The target is translation initiation factor IF-1 from Ruegeria pomeroyi, a small protein that helps the bacterial ribosome begin protein synthesis. The site on it combines a largely hydrophobic patch of strand residues with neighbouring loops rich in polar and charged groups. The binder is a nanobody. All structures and outcomes described here are predictions from a model, and none has been checked by experiment.

Target sequence: MAKEDTLEFPGVVKELLPNATFRVELENGHEIIAHTAGKMRKNRIRVLAGDKVQVEMTPYDLTKGRINYRFK

Starting nanobody: QVQLVETGGGLVQPGGSLRLSCTASGFTLNDYFMYWVRQAPGKGLEWLSGILPGSDLTSYARSVKGRFTISRDNAKNTLYLQMNSLQPDDTAVYFCVKIDLETGSLLRGSYWGQGTQVTVSS

The two are predicted to dock like this:
Amino acid sequence: MAKEDTLEFPGVVKELLPNATFRVELENGHEIIAHTAGKMRKNRIRVLAGDKVQVEMTPYDLTKGRINYRFK
Amino acid sequence: QVQLVETGGGLVQPGGSLRLSCTASGFTLNDYFMYWVRQAPGKGLEWLSGILPGSDLTSYARSVKGRFTISRDNAKNTLYLQMNSLQPDDTAVYFCVKIDLETGSLLRGSYWGQGTQVTVSS
Repeated sequence: MAKEDTLEFPGVVKELLPNATFRVELENGHEIIAHTAGKMRKNRIRVLAGDKVQVEMTPYDLTKGRINYRFK
Repeated sequence: QVQLVETGGGLVQPGGSLRLSCTASGFTLNDYFMYWVRQAPGKGLEWLSGILPGSDLTSYARSVKGRFTISRDNAKNTLYLQMNSLQPDDTAVYFCVKIDLETGSLLRGSYWGQGTQVTVSS
């Protein structure tokens, strides 16, 4: 089963928001509201302000995204 | 006024290459997310690639990754799509799309060029 195509970019977590959402800023200053991926929540990976993350967005809505993983 | 003009389409044999250009006027390309999108005959729209404004970071649909390259020449205000290893399934009208910053949407508020036809056939 093919996965839907997405834009994937690195970003920095700027702010923690309610309901396990995060404000993430891309290198050009574009901001999105993102949730952590289910795999990260299942493994209880903690995301903090200042963390470098990889996000994915649908081409149809660049205001929202998913944090796929945190860079070390 | 905003205008996007795609050029460089044409007929090419399987395995061939083409370079599409999209010249913008009325706005600065580097300030906006820009996409390449295609529509094959009788099919829906397929997003192919995007480039981050103010950056060289790019993303690709899996169907074209490794074969197609999006790029931008800010001095010429022109977006490019280099297409290599073309196959008959790549036959489509190819569009350059400016994404509205407020909606972030391909469909709402986006601006599309007229498209350029690419035909891959023996």

Residues are numbered sequentially along each chain, not by an antibody scheme. At the start, the binder's CDR1 lies over target L7, H30, P59 and L62, while CDR2 covers target L7 to P10, E27 and N28. CDR3 meets target Y60 and L62, and framework residues contact mainly the target's N-terminal segment. Each design is made from, and compared with, the best sequence so far, called the template.

The first design is P53→A + L57→Y, both in CDR2. The backbone of P53 hydrogen-bonds to target N28, and L57 rests against target F9, P10 and E27. The result is a large predicted loss. Alanine keeps the backbone bond, while tyrosine stays on F9 and P10 but leaves E27. A looser loop or an oversized ring could be responsible; the pair does not separate them.

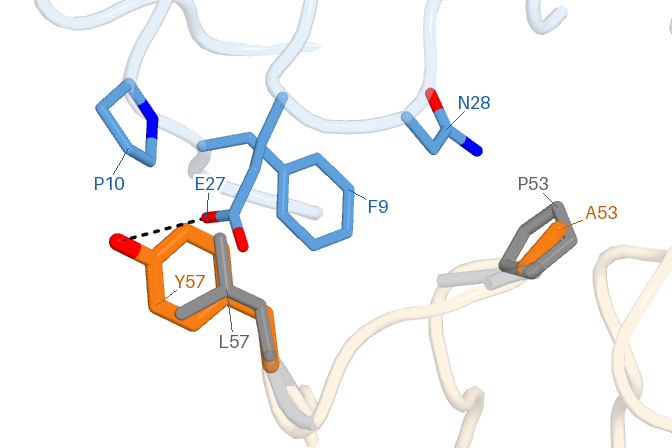
Binder P53→A + L57→Y beside target F9, P10, E27 and N28, with old side chains gray, new ones orange and target residues blue. Dashes in these pictures mark polar contacts in a single prediction; a bond that most other predictions lack is treated as absent in the text.

In S55→T + T103→L, the CDR2 serine being replaced touches and hydrogen-bonds to target E27, whereas the CDR3 threonine only grazes target D61 and T63. This design gives a predicted gain and becomes the template. T55 lacks the hydrogen bond but lies against both E27 and N28, and L103 makes no lasting contact. Elsewhere, binder L52 reaches target L26 and binder L101 reaches target H30 and L62, although binder G104 loses its backbone bond to L62. Broader packing may outweigh the lost bonds, but neither mutation can be credited alone.

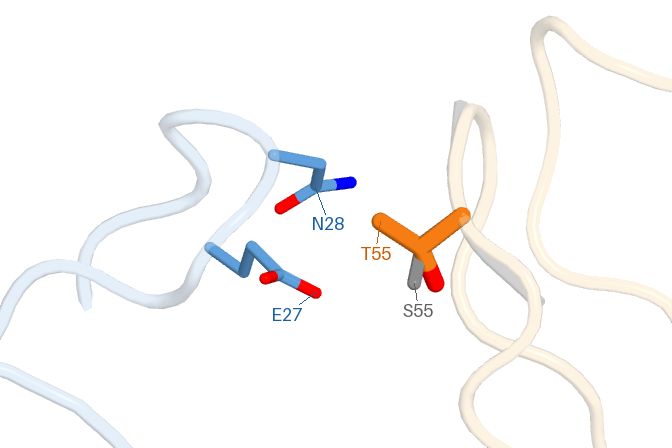
Binder S55→T with target E27 and N28.

F33→I + Y35→N replaces two aromatic residues in CDR1. F33 contacts target L7, H30 and L62; Y35 contacts target L7 and P59 and hydrogen-bonds to the P59 backbone. A large loss is predicted. Both new side chains merely brush the target, and new contacts from binder S105 and L106 to target Y60 and P59 do not compensate. The smaller residues probably leave hydrophobic surface uncovered.

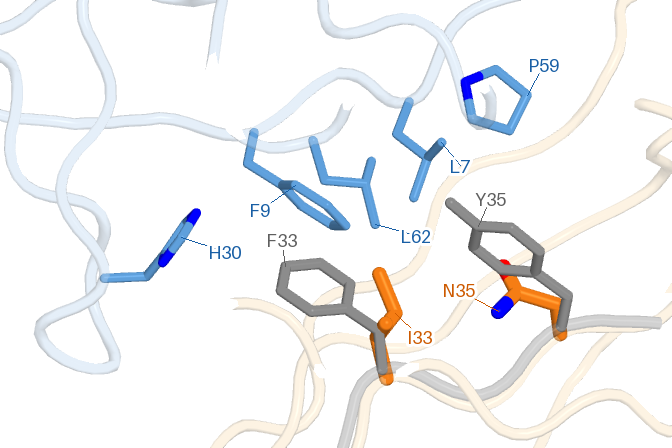
Binder F33→I + Y35→N among target L7, F9, H30, P59 and L62.

The design F33→S + L106→D changes the ring over target L7, H30 and L62 together with the CDR3 leucine that leans on target Y60. It brings a large predicted loss, and the binder can no longer be placed reliably on the target. Both mutations put polar groups where nonpolar ones made contact, so either could contribute.

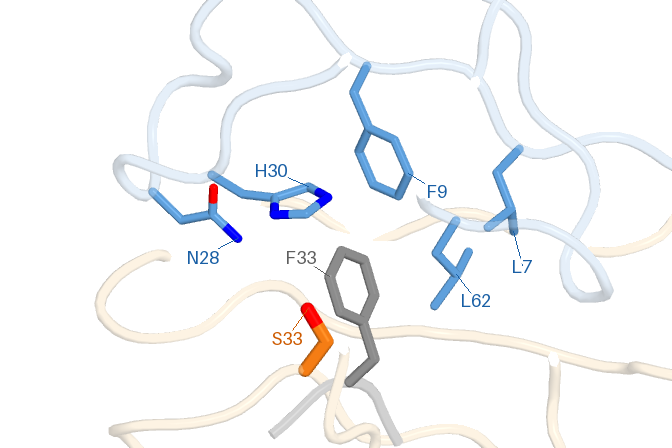
Binder F33→S with target L7, F9, N28, H30 and L62.

L52→W alters the CDR2 leucine that sits among target F9, L26 and N28. The predicted loss is large, with no dependable model of the complex. Since tryptophan is also hydrophobic, the likely difficulty is shape: its broad, rigid ring may not fit the space that leucine occupies.

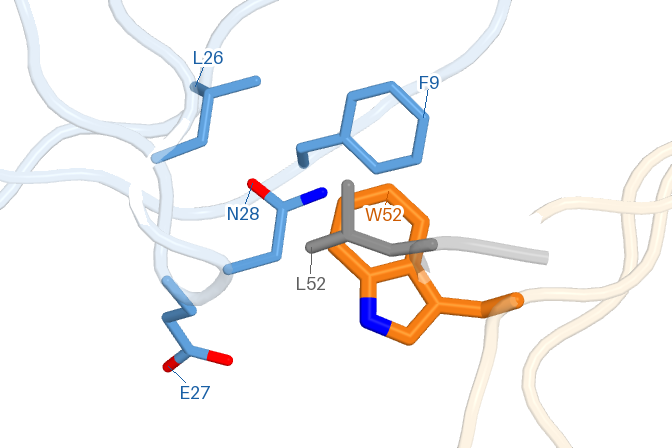
Binder L52→W near target F9, L26, E27 and N28.

Next comes P53→E + T55→S. In the template, the proline's backbone bonds to target N28, and the threonine touches target E27 and N28. Together the mutations cause a large predicted loss. E53 contacts and hydrogen-bonds to N28, but S55 scarcely reaches E27. Binder L52 also loses target L26, and binder F33 trades target H30 for F9. Removing the proline ring and the threonine methyl group may change how CDR2 is seated.

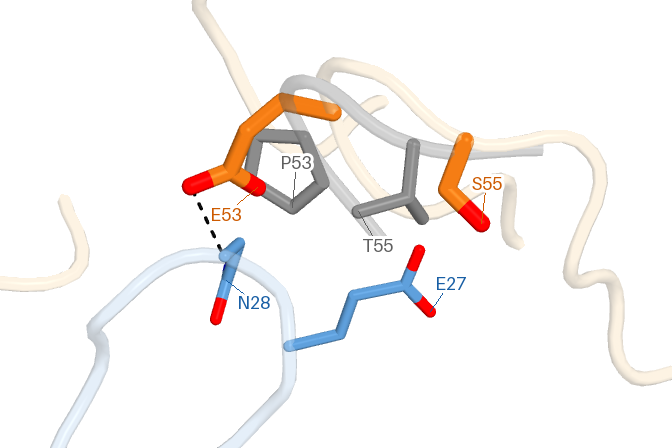
Binder P53→E + T55→S beside target E27 and N28.

L29→I concerns a CDR1 residue with no persistent contact to the target. The prediction is essentially unchanged, and the template keeps leucine. Isoleucine makes no steady contact either, which probably explains why this conservative exchange matters so little.

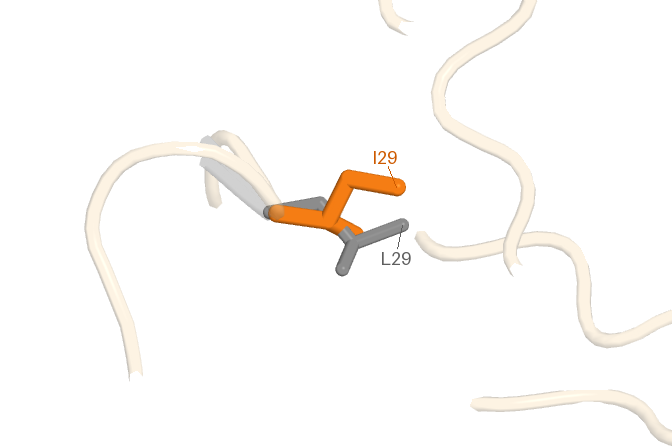
Binder L29→I, with no target residue near enough to draw.

With Y35→K, lysine replaces the tyrosine that covers target L7 and P59 and bonds to the P59 backbone. A large predicted loss follows, and no convincing bound arrangement emerges. Lysine can donate hydrogen bonds, but it has no flat face for packing, and its charge is probably costly to bury against these nonpolar residues.

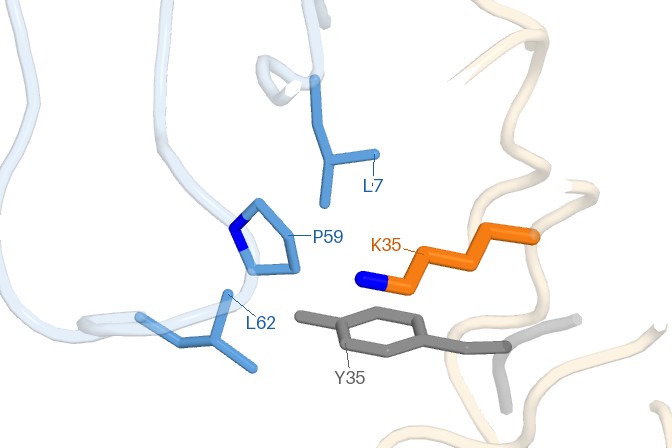
Binder Y35→K with target L7, P59 and L62.

L106→I moves the branch point of the side chain lying against target Y60. Neither gain nor loss is predicted, so the template stands. Isoleucine keeps the Y60 contact, suggesting that this ring accepts aliphatic partners of somewhat different shape.

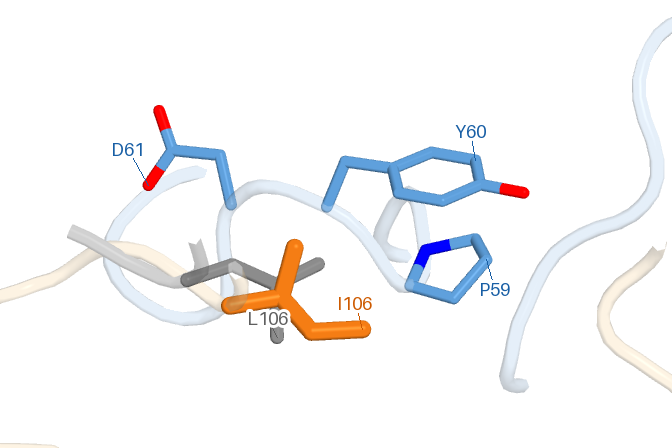
Binder L106→I beside target P59, Y60 and D61.

L101→K puts a charge on a CDR3 position that touches target H30 and L62. The outcome is a predicted gain, and the mutation is carried forward. The lysine itself has no stable contact, but hydrogen bonds appear farther along the loop, from binder S105 to the backbone of target Y60 and between the backbones of binder L106 and target P59. Lysine's preference for water may let CDR3 settle differently along this target loop.

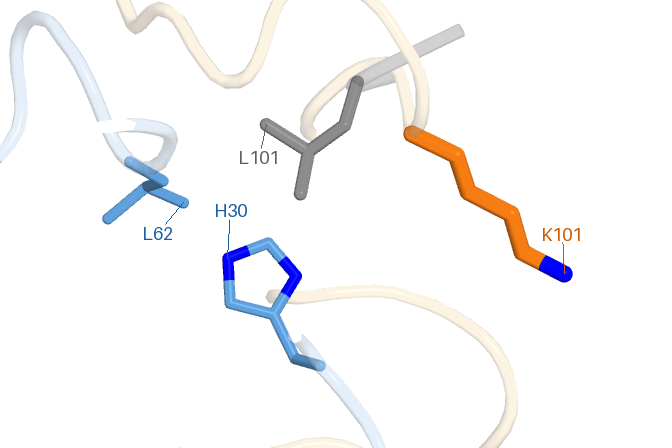
Binder L101→K with target H30 and L62.

G104→L adds a side chain to a CDR3 glycine that, in the current template, again shares a backbone hydrogen bond with target L62. This yields a predicted gain and a new template. Leucine preserves the bond and packs against target H30, L62 and T63, although binder F33 loses contact with target L7. The benefit probably comes from covering surface that glycine cannot reach while leaving the backbone pairing intact.

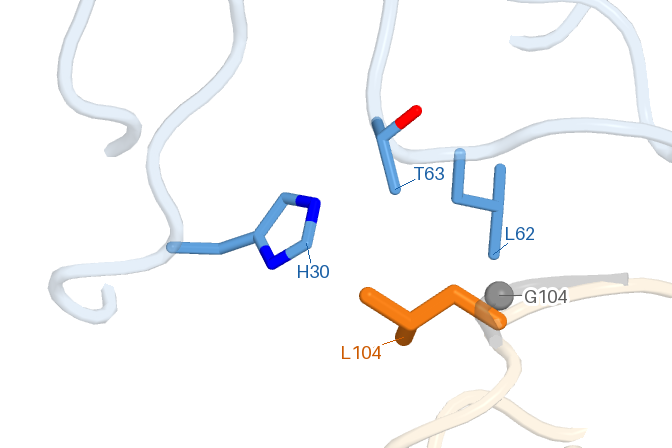
Binder G104→L among target H30, L62 and T63.

Y35→W enlarges the aromatic residue that rests on target L7 and P59 and bonds to the latter's backbone. The model predicts a large loss. Tryptophan retains both packing partners and adds target L62, but the hydrogen bond disappears. Taken with the asparagine and lysine variants, this suggests that the position needs both a ring of tyrosine's size and its well-placed hydroxyl.

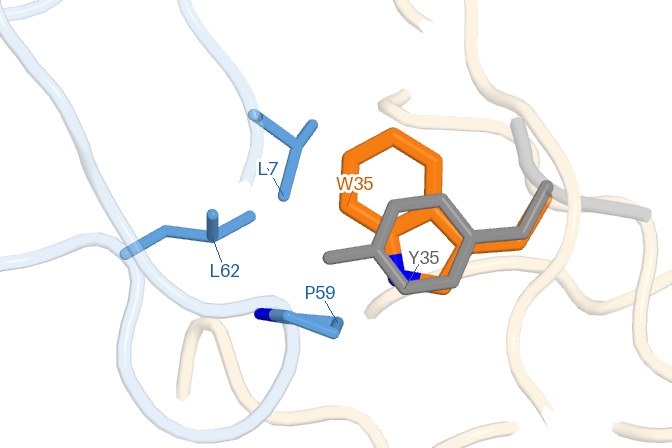
Binder Y35→W with target L7, P59 and L62.

T58→A shortens a CDR2 residue in only glancing contact with target E8 and F9. The design is predicted to be about level with the template and is not kept. Alanine still just skims F9, so the threonine side chain appears to contribute little.

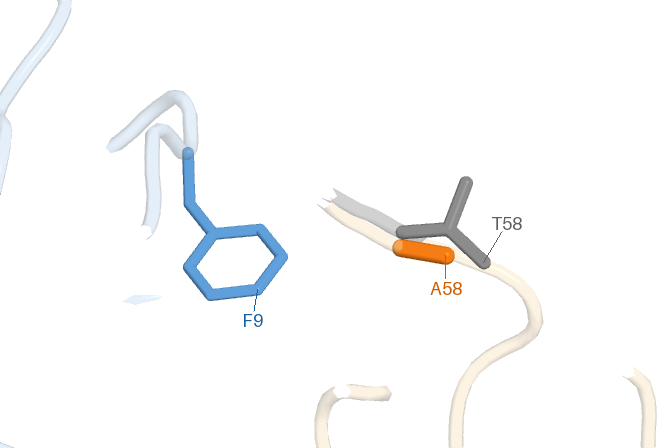
Binder T58→A next to target F9.

L52→W + T55→S combines mutations at the leucine contacting target F9, L26 and N28 and the threonine contacting target E27 and N28. It produces a large predicted loss and leaves the binder's position uncertain. Tryptophan alone has the same effect on an earlier template, so crowding at position 52 could suffice; the serine's share is unknown.

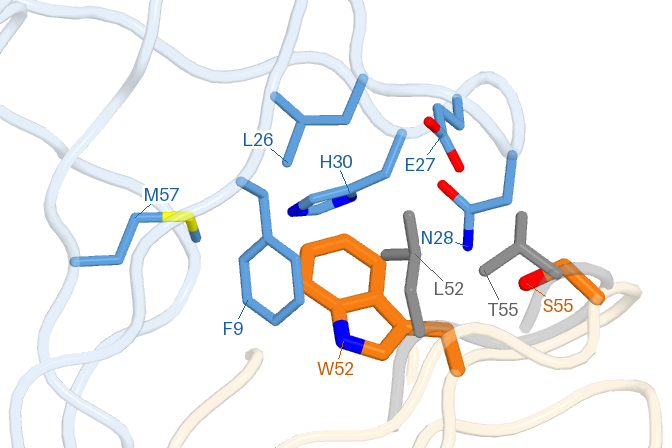
Binder L52→W + T55→S with target F9, L26, E27, N28, H30 and M57.

P53→E, now made alone, replaces the proline whose backbone bonds to target N28. There is a large predicted loss. Glutamate keeps that bond and also packs against N28, and binder F33 gains target F9, so the contacts do not explain the result. Proline may hold CDR2 in a useful shape, which would fit the alanine design too. A negative charge near target E27 could add a penalty.

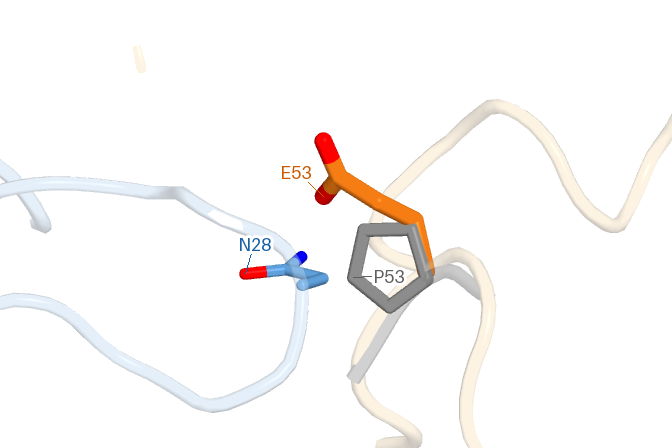
Binder P53→E beside target N28.

In L57→W, the original leucine spans target F9, P10 and E27. The result is a predicted loss, though not a large one. Tryptophan touches the same residues and adds a hydrogen bond to E27, so again the contacts give no clear cause. As with tyrosine here, an aromatic ring may be harder to accommodate than leucine.

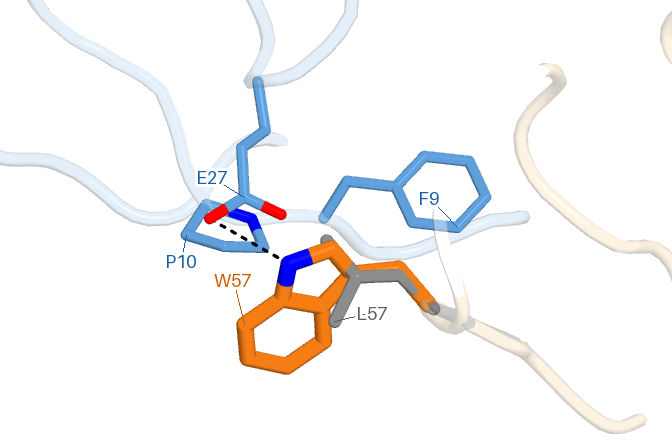
Binder L57→W over target F9, P10 and E27.

L106→Q exchanges a leucine that lies on target Y60 and pairs through its backbone with target P59. The change carries a large predicted loss. Glutamine gives up both interactions and forms a backbone bond with Y60 instead. Binder S105 loses its own bond to Y60, and binder L104 leaves target H30. Given that isoleucine is tolerated and the design with aspartate is not, a hydrophobic residue here probably keeps CDR3 in register.

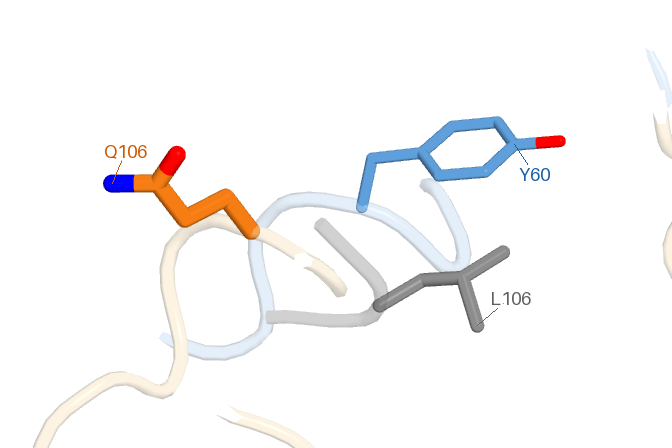
Binder L106→Q at target Y60, with the old binder superimposed on the new pose.

P53→D + K101→L changes the proline bonded through its backbone to target N28 and a lysine with no regular target partner. For this pair, a large loss is predicted. D53 touches and hydrogen-bonds to N28, while L101 finds no steady contact. Binder F33 gains target F9, but binder Y35 loses target L7, and binder L106 loses its bond to target P59. Both mutations plausibly contribute, since one removes the proline and the other reverses an earlier predicted gain.

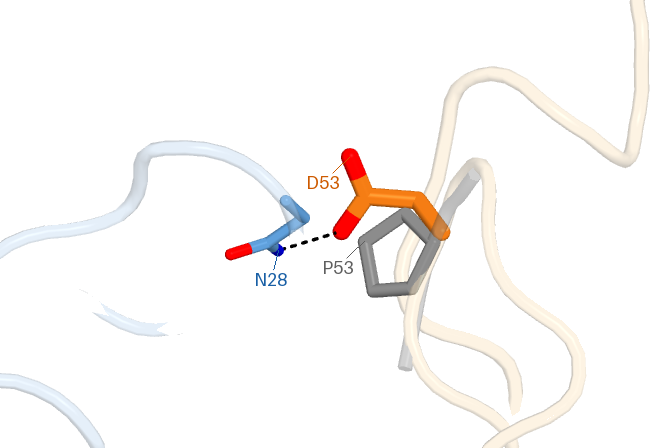
Binder P53→D beside target N28.

L52→R + L57→K places positive charges at two CDR2 leucines, the first against target F9, L26 and N28 and the second against target F9, P10 and E27. The design suffers a large predicted loss, with no trustworthy placement of the binder. Although the target's nearby glutamates might attract basic residues, the surface around F9 seems to require nonpolar partners.

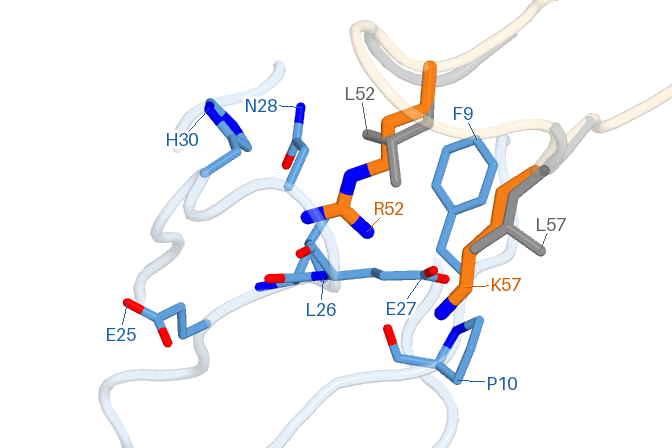
Binder L52→R + L57→K, superimposed on the template's pose, with target F9, P10, E25, L26, E27, N28 and H30.

The best design overall is S55→T + L101→K + T103→L + G104→L. It shows a large predicted gain over the starting nanobody, and its interface is modelled with confidence.

Final nanobody: QVQLVETGGGLVQPGGSLRLSCTASGFTLNDYFMYWVRQAPGKGLEWLSGILPGTDLTSYARSVKGRFTISRDNAKNTLYLQMNSLQPDDTAVYFCVKIDKELLSLLRGSYWGQGTQVTVSS

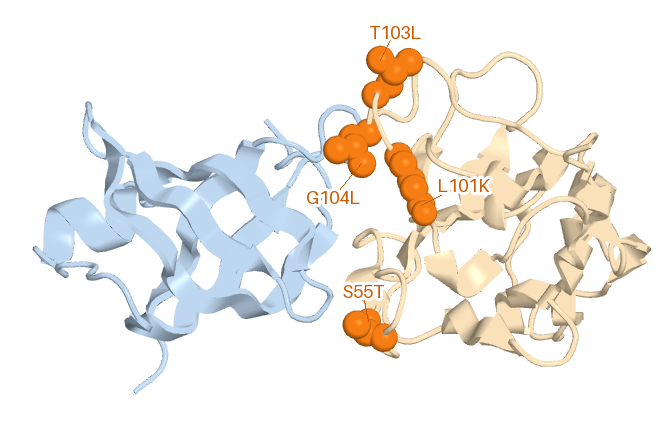
The whole final complex, with the target pale blue, the binder pale orange and side chains that differ from the start as orange spheres.

Against this target, the predictions favor a binder that covers the hydrophobic patch with closely sized side chains and hydrogen-bonds to the adjoining backbone. In CDR1, that means F33 against target H30 and L62, and Y35 on target L7 and P59 with its bond to the P59 backbone. In CDR2, it means leucines at 52 and 57 around target F9, proline at 53, and probably threonine at 55 beside target E27 and N28, although that mutation is never isolated. Binder W47, S59, A61 and R62 hold the target's N-terminal stretch, including a salt bridge from R62 to target D5, but their alternatives remain unexplored.

In CDR3, the predictions favor hydrogen bonds to the backbone of target P59, Y60 and L62, supported by leucine at binder position 104 and an aliphatic residue at 106. Lysine is preferred to leucine at 101, even without a contact of its own. The changes to avoid are small or charged residues at the hydrophobic contacts, tryptophan at 35, 52 or 57, and replacement of the proline at 53.